Minibinder design against a Chitinimonas SycD/LcrH chaperone

The binder covers a broad, mostly helical surface of its target, a SycD/LcrH family type III secretion system chaperone from Chitinimonas. This surface runs from the N-terminal helix across the helices that follow, mixing aromatic and aliphatic patches with charged side chains.

Target sequence: MNTEPITDEQIERLASDLTELWSIGGTLKDVYGFTPEECEAVYTLGYNLYNQGKFLDALKAFGFLLMHDHLERRYYKSFASALQMLKRYEEAIKHYSIASMLDLSDPEPTFHTGECMVGIGMIEEAKEAFDLVVRQTEKKEAYAVMHEQAKALLALLEKREEATS

Starting binder, with 82 residues and three helices: MSETSDEILSSIKEKASKAIAVLMSPDSSEEEREAARQTIFDAADILIAALVKVQKLMDDLGKRAETPEEALKLQKEYILGE

A model of the two together, with the target as the first chain:
């Protein structure tokens, strides 16, 4: 009863219902969800697990949150970051992409996309991502460190390519 | 929302709310905290399994990038207005 396994058919139904909910702009947090304080407690759990290097457990905490509020960009950023640390780079890129679309002024997801592209050997795409970060952060004091990091990585990848040709 | 989905989500809500209360209490033992964390992880396993299927449904509808190259292209189009 309380231990019956959830079947694949039940998960398929749940996914279908969530897709419908998401397509009309609804979130689980608004229907079945938790208070902001409860969400923050789960986020703190994920954050602490992440800092302990328990990235799979952190991923689960952030995934719980993401599923309850799929419009909250920091859940996508944190979920993607855990995936990146697990070296699940293609999955991380997908979630960083969503985080970027939820706040086009935030260069951080694009920077980490570049890092993930290097991790899977997509060097030309990595250079495109870091170039985009350089353009996004130009003359913005708040992002001066990231601006210089992106420029340095872009230059390194260009030099590496030159050495192998 | 189907009756099946309501039952799953209501069960998750009930169990997770109790677990979160344990995590938020300064009086909880480490044994209680470990059980609460596991309750959250069990709920997350169900939800993440559903997420994988949601993403496939959205990919099939052409609503999301399927490859890393496509994801970067979308970011460039939105950020640069291209």
């Amino acid at each position: 009863m309380n231990t019956e396994p959830i079947t694949d058919e039940q998960i398929e139904r749940l996914a279908s219902d969530l897709t419908e909910l998401w397509s009309i702009g609804g979130t689980l947090k608004d229907v079945y969800g938790f208070t902001p304080e409860e969400c923050e407690a789960v986020y703190t759990l994920g954050y602490n697990l992440y800092n302990q290097g328990k990235f799979l457990d952190a991923l689960k905490a952030f995934g719980f949150l993401l599923m309850h509020d799929h419009l909250e960009r920091r859940y996508y950023k944190s979920f993607a970051s855990a995936l990146q640390m697990l070296k699940r780079y293609e999955e991380a890129i997908k979630h960083y992409s969503i985080a970027s679309m939820l706040d086009l002024s935030d260069p951080e997801p694009t920077f980490h996309t570049g890092e993930c592209m290097v991790g899977i050997g997509m060097i030309e795409e990595a250079k495109e991502a870091f170039d985009l970060v350089v353009r996004q952060t130009e003359k913005k004091e708040a992002y001066a460190v990231m601006h210089e990091q992106a420029k340095a990585l872009l230059a390194l990848l260009e030099k590496r390519e030159e050495a192998t040709s | 929302m189907s009756e099946t989905s309501d039952e799953i989500l209501s069960s998750i809500k009930e169990k997770a709310s109790k677990a979160i209360a344990v995590l938020m209490s300064p009086d909880s033992s480490e044994e209680e905290r470990e059980a609460a964390r596991q309750t959250i992880f069990d709920a997350a396993d169900i939800l993440i399994a559903a997420l994988v299927k949601v993403q496939k449904l959205m990919d099939d509808l052409g609503k999301r990038a399927e490859t890393p190259e496509e994801a970067l292209k979308l970011q460039k189009e939105y950020i640069l207005g291209e």

Nothing here is measured in a lab; both the structures and the effects are computed. Each step applies several binder substitutions together to the parent, the best design so far, so its outcome belongs to the whole set.

1. S10N, K13Q, I48V and A50G give a large predicted loss. Asn10, Gln13 and Val48 keep their predecessors' contacts, but Gly50 gives up alanine's packing against target Leu14. Removing that methyl may leave a gap and loosen binder helix 2.

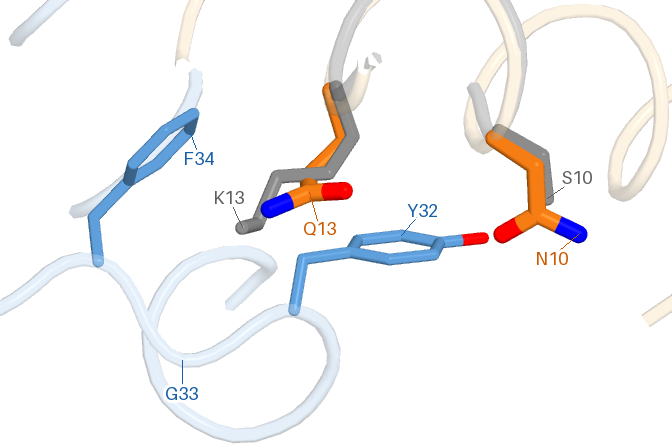
K13Q and S10N beside target Tyr32 and Phe34, with old side chains gray, new ones orange and target residues blue. These views use one predicted model apiece and draw its polar contacts as dashes; the text follows the consensus of the predictions, so the two can differ.

2. The predicted effect of I46Q, V54A, Q75R and I79L is negative. Gln46 still meets target Ile6, and Ala54 and Arg75 add hydrogen bonds. However, Leu79 loses target Gln136, and binder Lys53 loses its salt bridge to target Asp8, which may offset those additions.

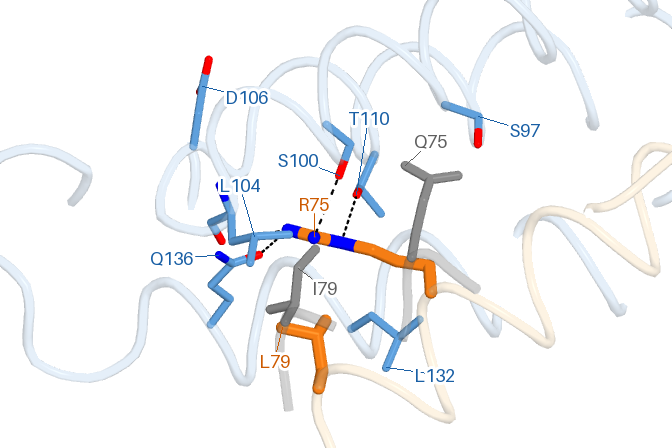
Q75R and I79L near target Ser100, Thr110, Leu132 and Gln136.

3. F41S, A44V and R64K are expected to hurt badly. The binder can no longer be placed reliably, so its new contacts are unknown. In the parent, Phe41 covers target Leu49, Asp57 and Lys60, and Ala44 adjoins that lysine; serine may cover too little while valine crowds it.

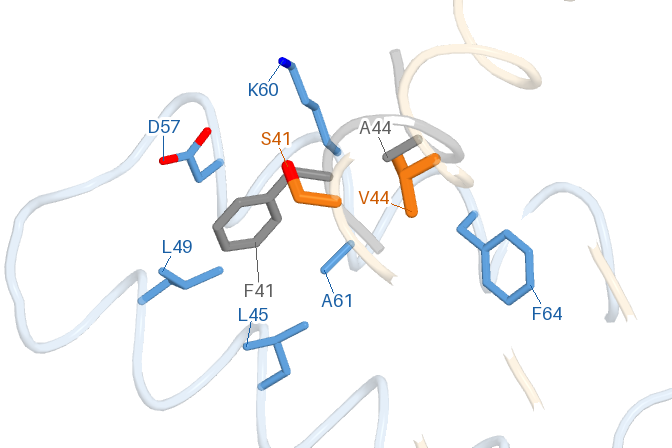
F41S and A44V with target Leu49, Asp57 and Lys60.

4. A large predicted loss follows I20W, A44V and I79P, again with an uncertain binding arrangement. Tryptophan may overfill the space that Ile20 occupies against target Phe34, Glu38 and Val42, and proline could disrupt the end of binder helix 3.

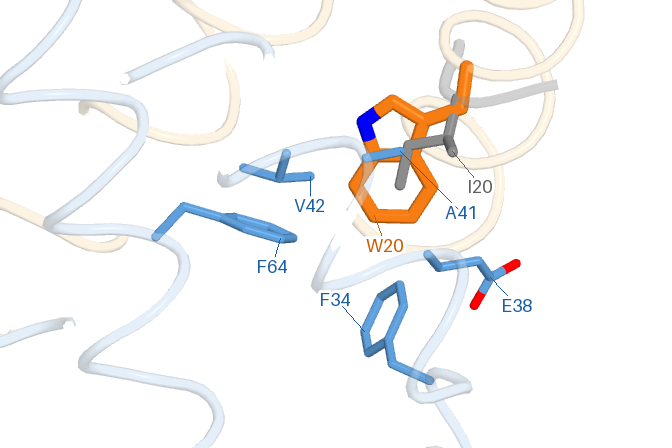
I20W among target Phe34, Glu38 and Val42.

5. For S2E, F41R and L47F, the predicted effect is strongly negative. Glu2 and Arg41 form salt bridges with target Arg13 and Asp57, respectively, but position 41 loses target Leu49. Phe47 retains target Phe64 and Met67, though its bulk may explain why binder Ile40 leaves the former.

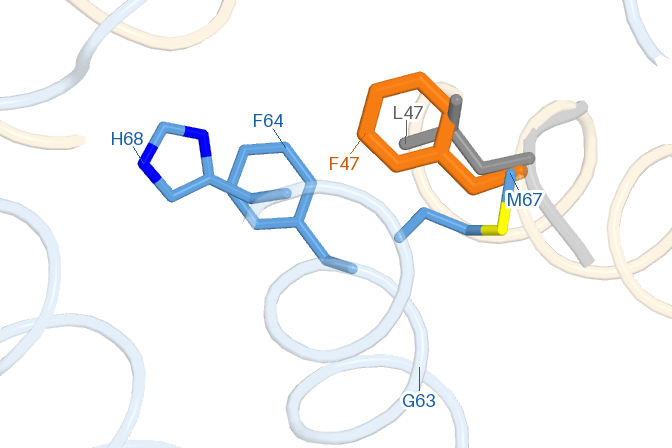
L47F beside target Phe64 and Met67.

6. I8V, L9M, F41K and E69N are expected to hurt. Val8 and Met9 keep the same partners. Lys41 trades packing on target Leu49 for a salt bridge to target Asp57, while Asn69 removes a repulsion with target Glu125 but loses target Met122. Better charge pairing may not repay the lost packing.

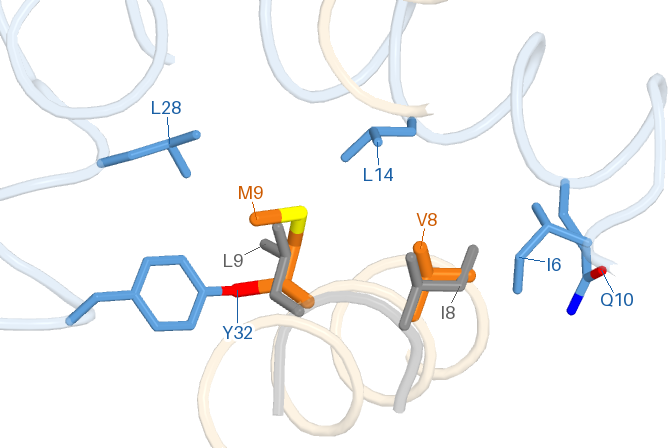
L9M and I8V with target Ile6, Leu14, Leu28 and Tyr32.

7. A44G, L51E, L57R and G62V bring a predicted gain, and this design becomes the parent. Glu51 gives up leucine's contacts with target Trp22, Leu66 and Phe79 but hydrogen-bonds to target His95. Position 57, previously peripheral, now forms a salt bridge with target Glu12. These polar pairings plausibly contribute, since Gly44 only grazes the target and Val62 makes no lasting contact.

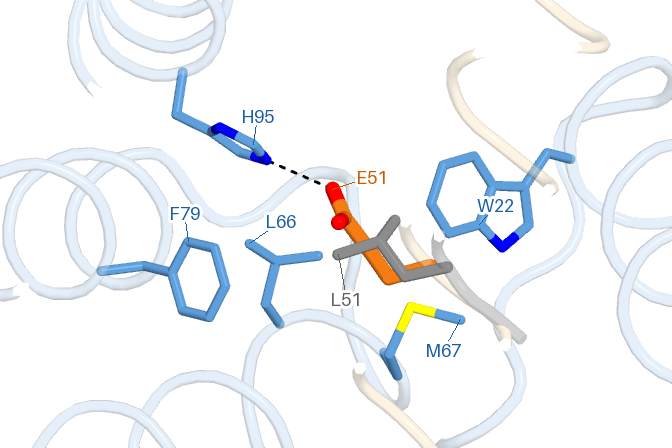
L51E among target Trp22, Met67 and His95.

8. I20H, F41D, A50M and Q75N produce a large predicted loss, leaving no dependable placement. Polar residues replace Ile20 and Phe41, which lie against target Phe34 and Leu49, respectively, and methionine adds bulk near target Leu14. Asn75 may also be too short for the parent's hydrogen bond to target Thr113.

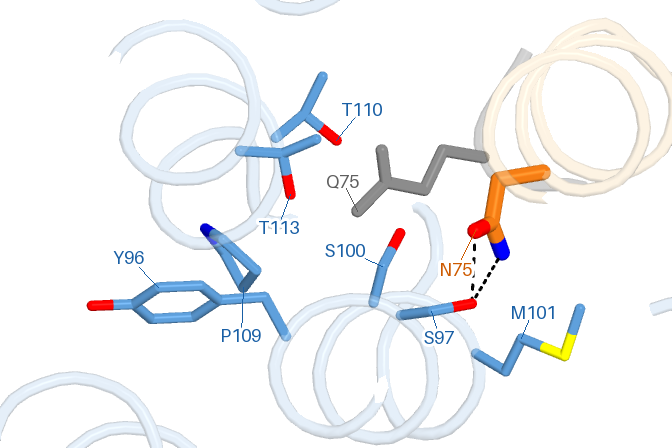
Q75N near target Ser97 and Thr113.

9. The predicted effect of T39V, V54I and M58L is positive, and all three carry forward. Ile54 keeps valine's partners, target Ala15 and Trp22, and its extra carbon may fill that space better. Leu58 only brushes target Ile98, and Val39 has no stable contact, though either could act indirectly.

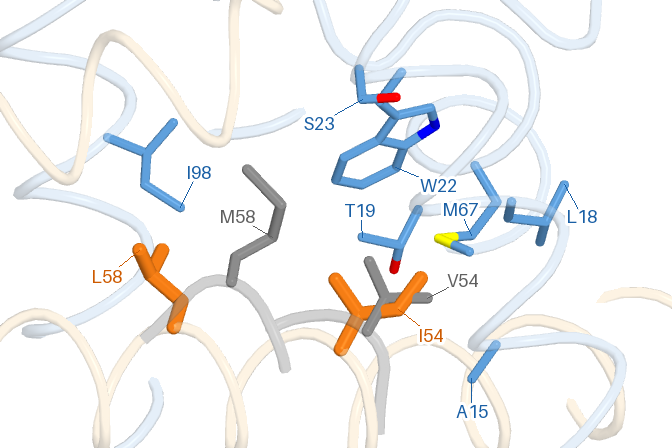
V54I and M58L with target Ala15, Trp22 and Ile98.

10. S2Q, Q55N, Q75H and L80W make for a predicted loss. Trp80 gains packing against target Leu71, Met101 and Leu102, and Asn55 shifts from target His95 to Lys94. Hydrogen bonds from Ser2 to target Asp17 and from Gln75 to target Ser97 disappear, perhaps outweighing the added packing.

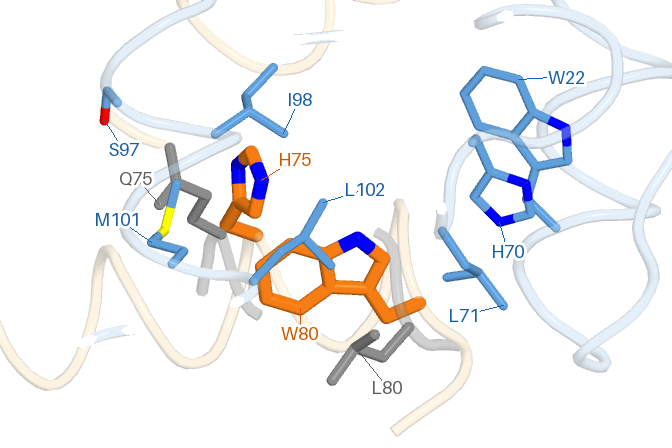
L80W and Q75H near target Leu71, Ser97, Met101 and Leu102.

11. Together, T4E, K13R, F41D and I46L are expected to hurt. Glu4 pairs with target Arg13, the binder's Arg13 hydrogen-bonds to the backbone of target Tyr32, and Leu46 keeps target Ile6. Asp41 is a plausible liability: it pairs with target Lys60 but loses target Leu49 and sits near the like charge of target Asp57.

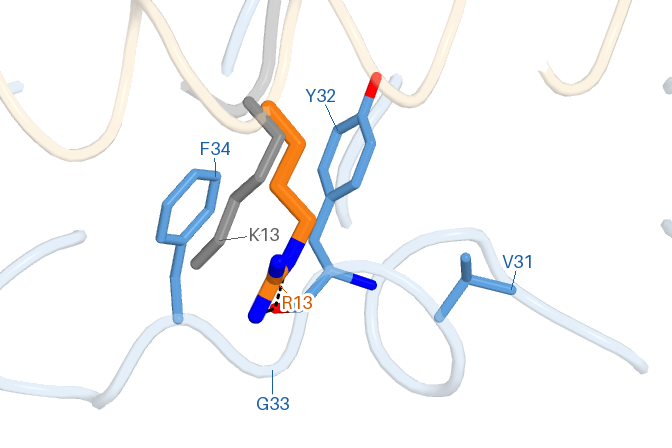
K13R beside target Tyr32 and Phe34.

12. With F41Y, A50E, E51L and L80F, the predicted loss is large. Tyr41 keeps the same partners, and Phe80 reaches target Leu132. Glu50, however, places a charge against hydrophobic target Ile11 and Leu14, while Leu51 exchanges the hydrogen bond to target His95 for its earlier packing. Either could be costly.

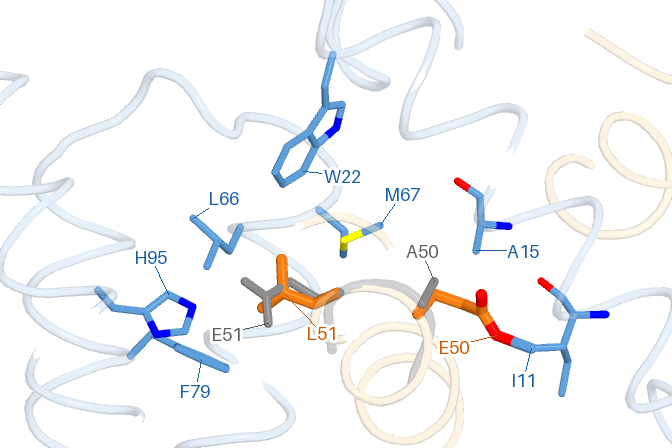
E51L and A50E with target Ile11, Ala15, Met67 and His95.

13. L23I, G44A and I54F have a strongly negative predicted effect. Ile23 remains marginal, and Ala44 regains target Lys60. Phe54 keeps target Trp22 but swaps target Ala15 for Leu18 and Thr19, suggesting that the ring cannot sit where isoleucine does.

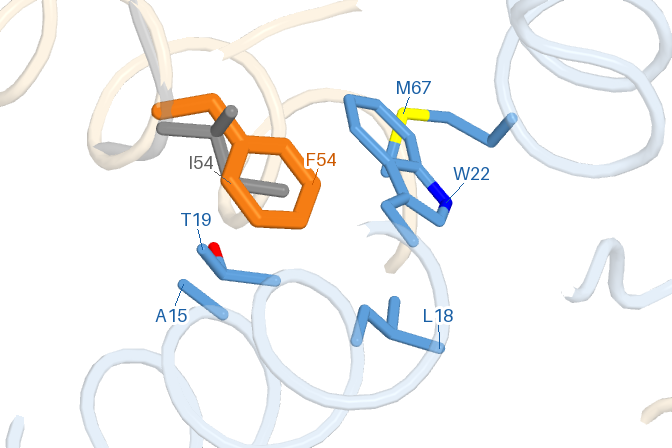
I54F among target Ala15, Leu18, Thr19 and Trp22.

14. A predicted loss accompanies S2Y, R57D and L58K, and the binder shifts. Tyr2 loses the hydrogen bonds to target Asp17, and Lys58 hardly engages. Asp57 loses arginine's links to target Glu12 and Ser16, consistent with an acid being unsuited to that acidic neighborhood.

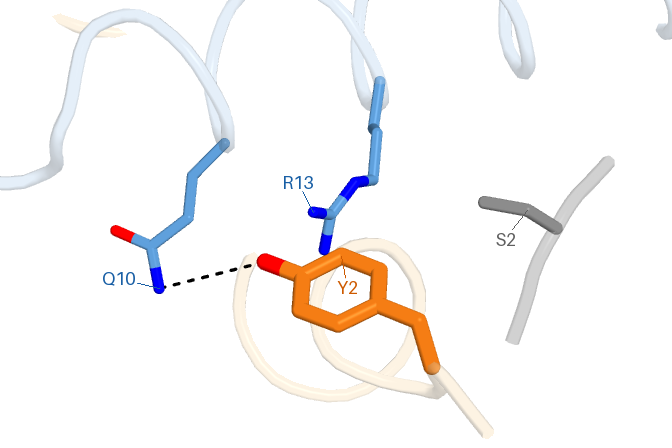
S2Y near target Gln10 and Arg13, with the old binder overlaid on the new pose.

15. I8T, I54G and K76H are expected to hurt considerably. All three shed packing: Thr8 with target Ile6, Gly54 with target Ala15 and Trp22, and His76 with target Met101. Reduced hydrophobic burial is a likely cause.

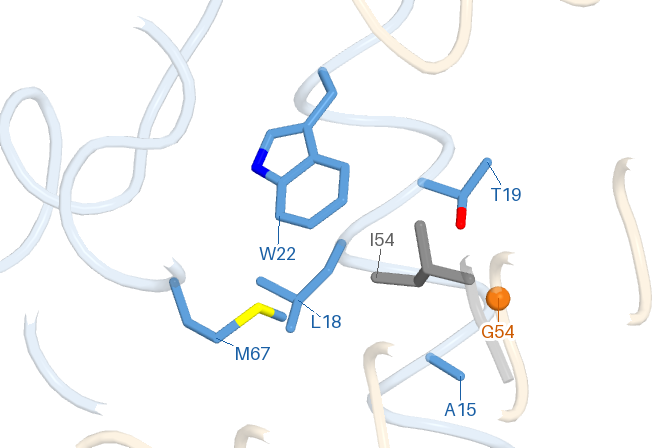
I54G facing target Ala15 and Trp22.

16. E51I, K53R and I54L lead to a large predicted loss. Arg53 preserves the salt bridges to target Asp8 and Glu12. Ile51 loses the hydrogen bond to target His95, and Leu54 leaves target Ala15, so shape may matter as well as size at binder position 54.

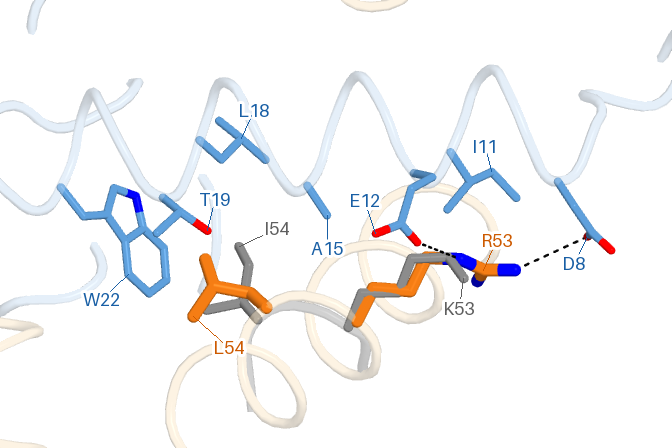
K53R and I54L with target Asp8, Glu12, Ala15 and Trp22.

17. For A50M, I54W and Q55W, the predicted effect is sharply negative. Met50 and Trp55 touch more of the target, but Trp54 loses target Ala15, and binder Leu72, Gln75 and Lys76 all leave target Met101. The added bulk may wedge the surfaces apart.

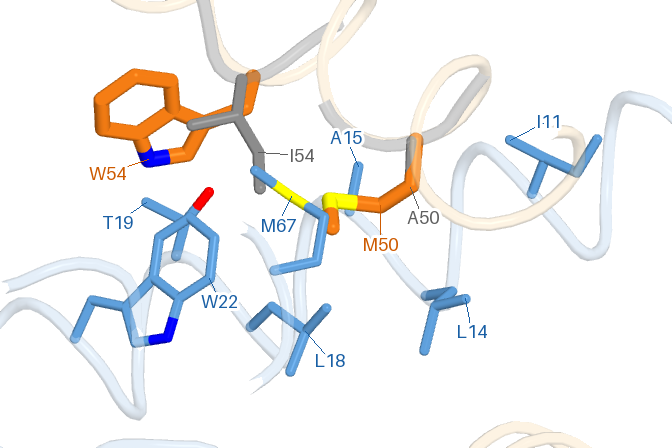
A50M and I54W among target Leu14, Ala15, Thr19 and Trp22.

The best design overall comes from step 9. It carries T39V, A44G, L51E, V54I, L57R, M58L and G62V, a predicted gain over the start with a confidently modelled interface.

Final sequence: MSETSDEILSSIKEKASKAIAVLMSPDSSEEEREAARQVIFDAGDILIAAEVKIQKRLDDLVKRAETPEEALKLQKEYILGE

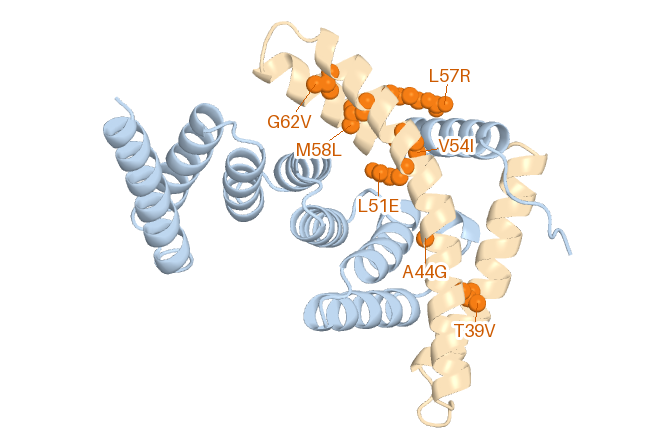
The final complex, with the target pale blue, the binder pale orange and side chains that differ from the start as orange spheres.

The predictions favor closely fitted hydrophobic packing with matched polar partners, although no substitution is tested alone. Against target Leu14, Ala15 and Trp22, they favor a small Ala50 and a beta-branched Ile54. Binder Phe41 covers target Leu49 and Lys60, while binder Leu9, Ile20 and Leu47 supply aliphatic packing around target Tyr32, Phe34 and Phe64.

The favored polar contacts are Ser2 with target Asp17, Asp45 with target Lys60, Glu51 with target His95, and the basic Lys53 and Arg57 with the acidic patch at target Asp8 and Glu12.

In the binder, the predictions argue against glycine or long side chains at 50, very small or aromatic ones or leucine at 54, serine or charges at 41, valine at 44, and an acid at 57. Extra contacts that come at the expense of existing ones should not be assumed to improve predicted binding.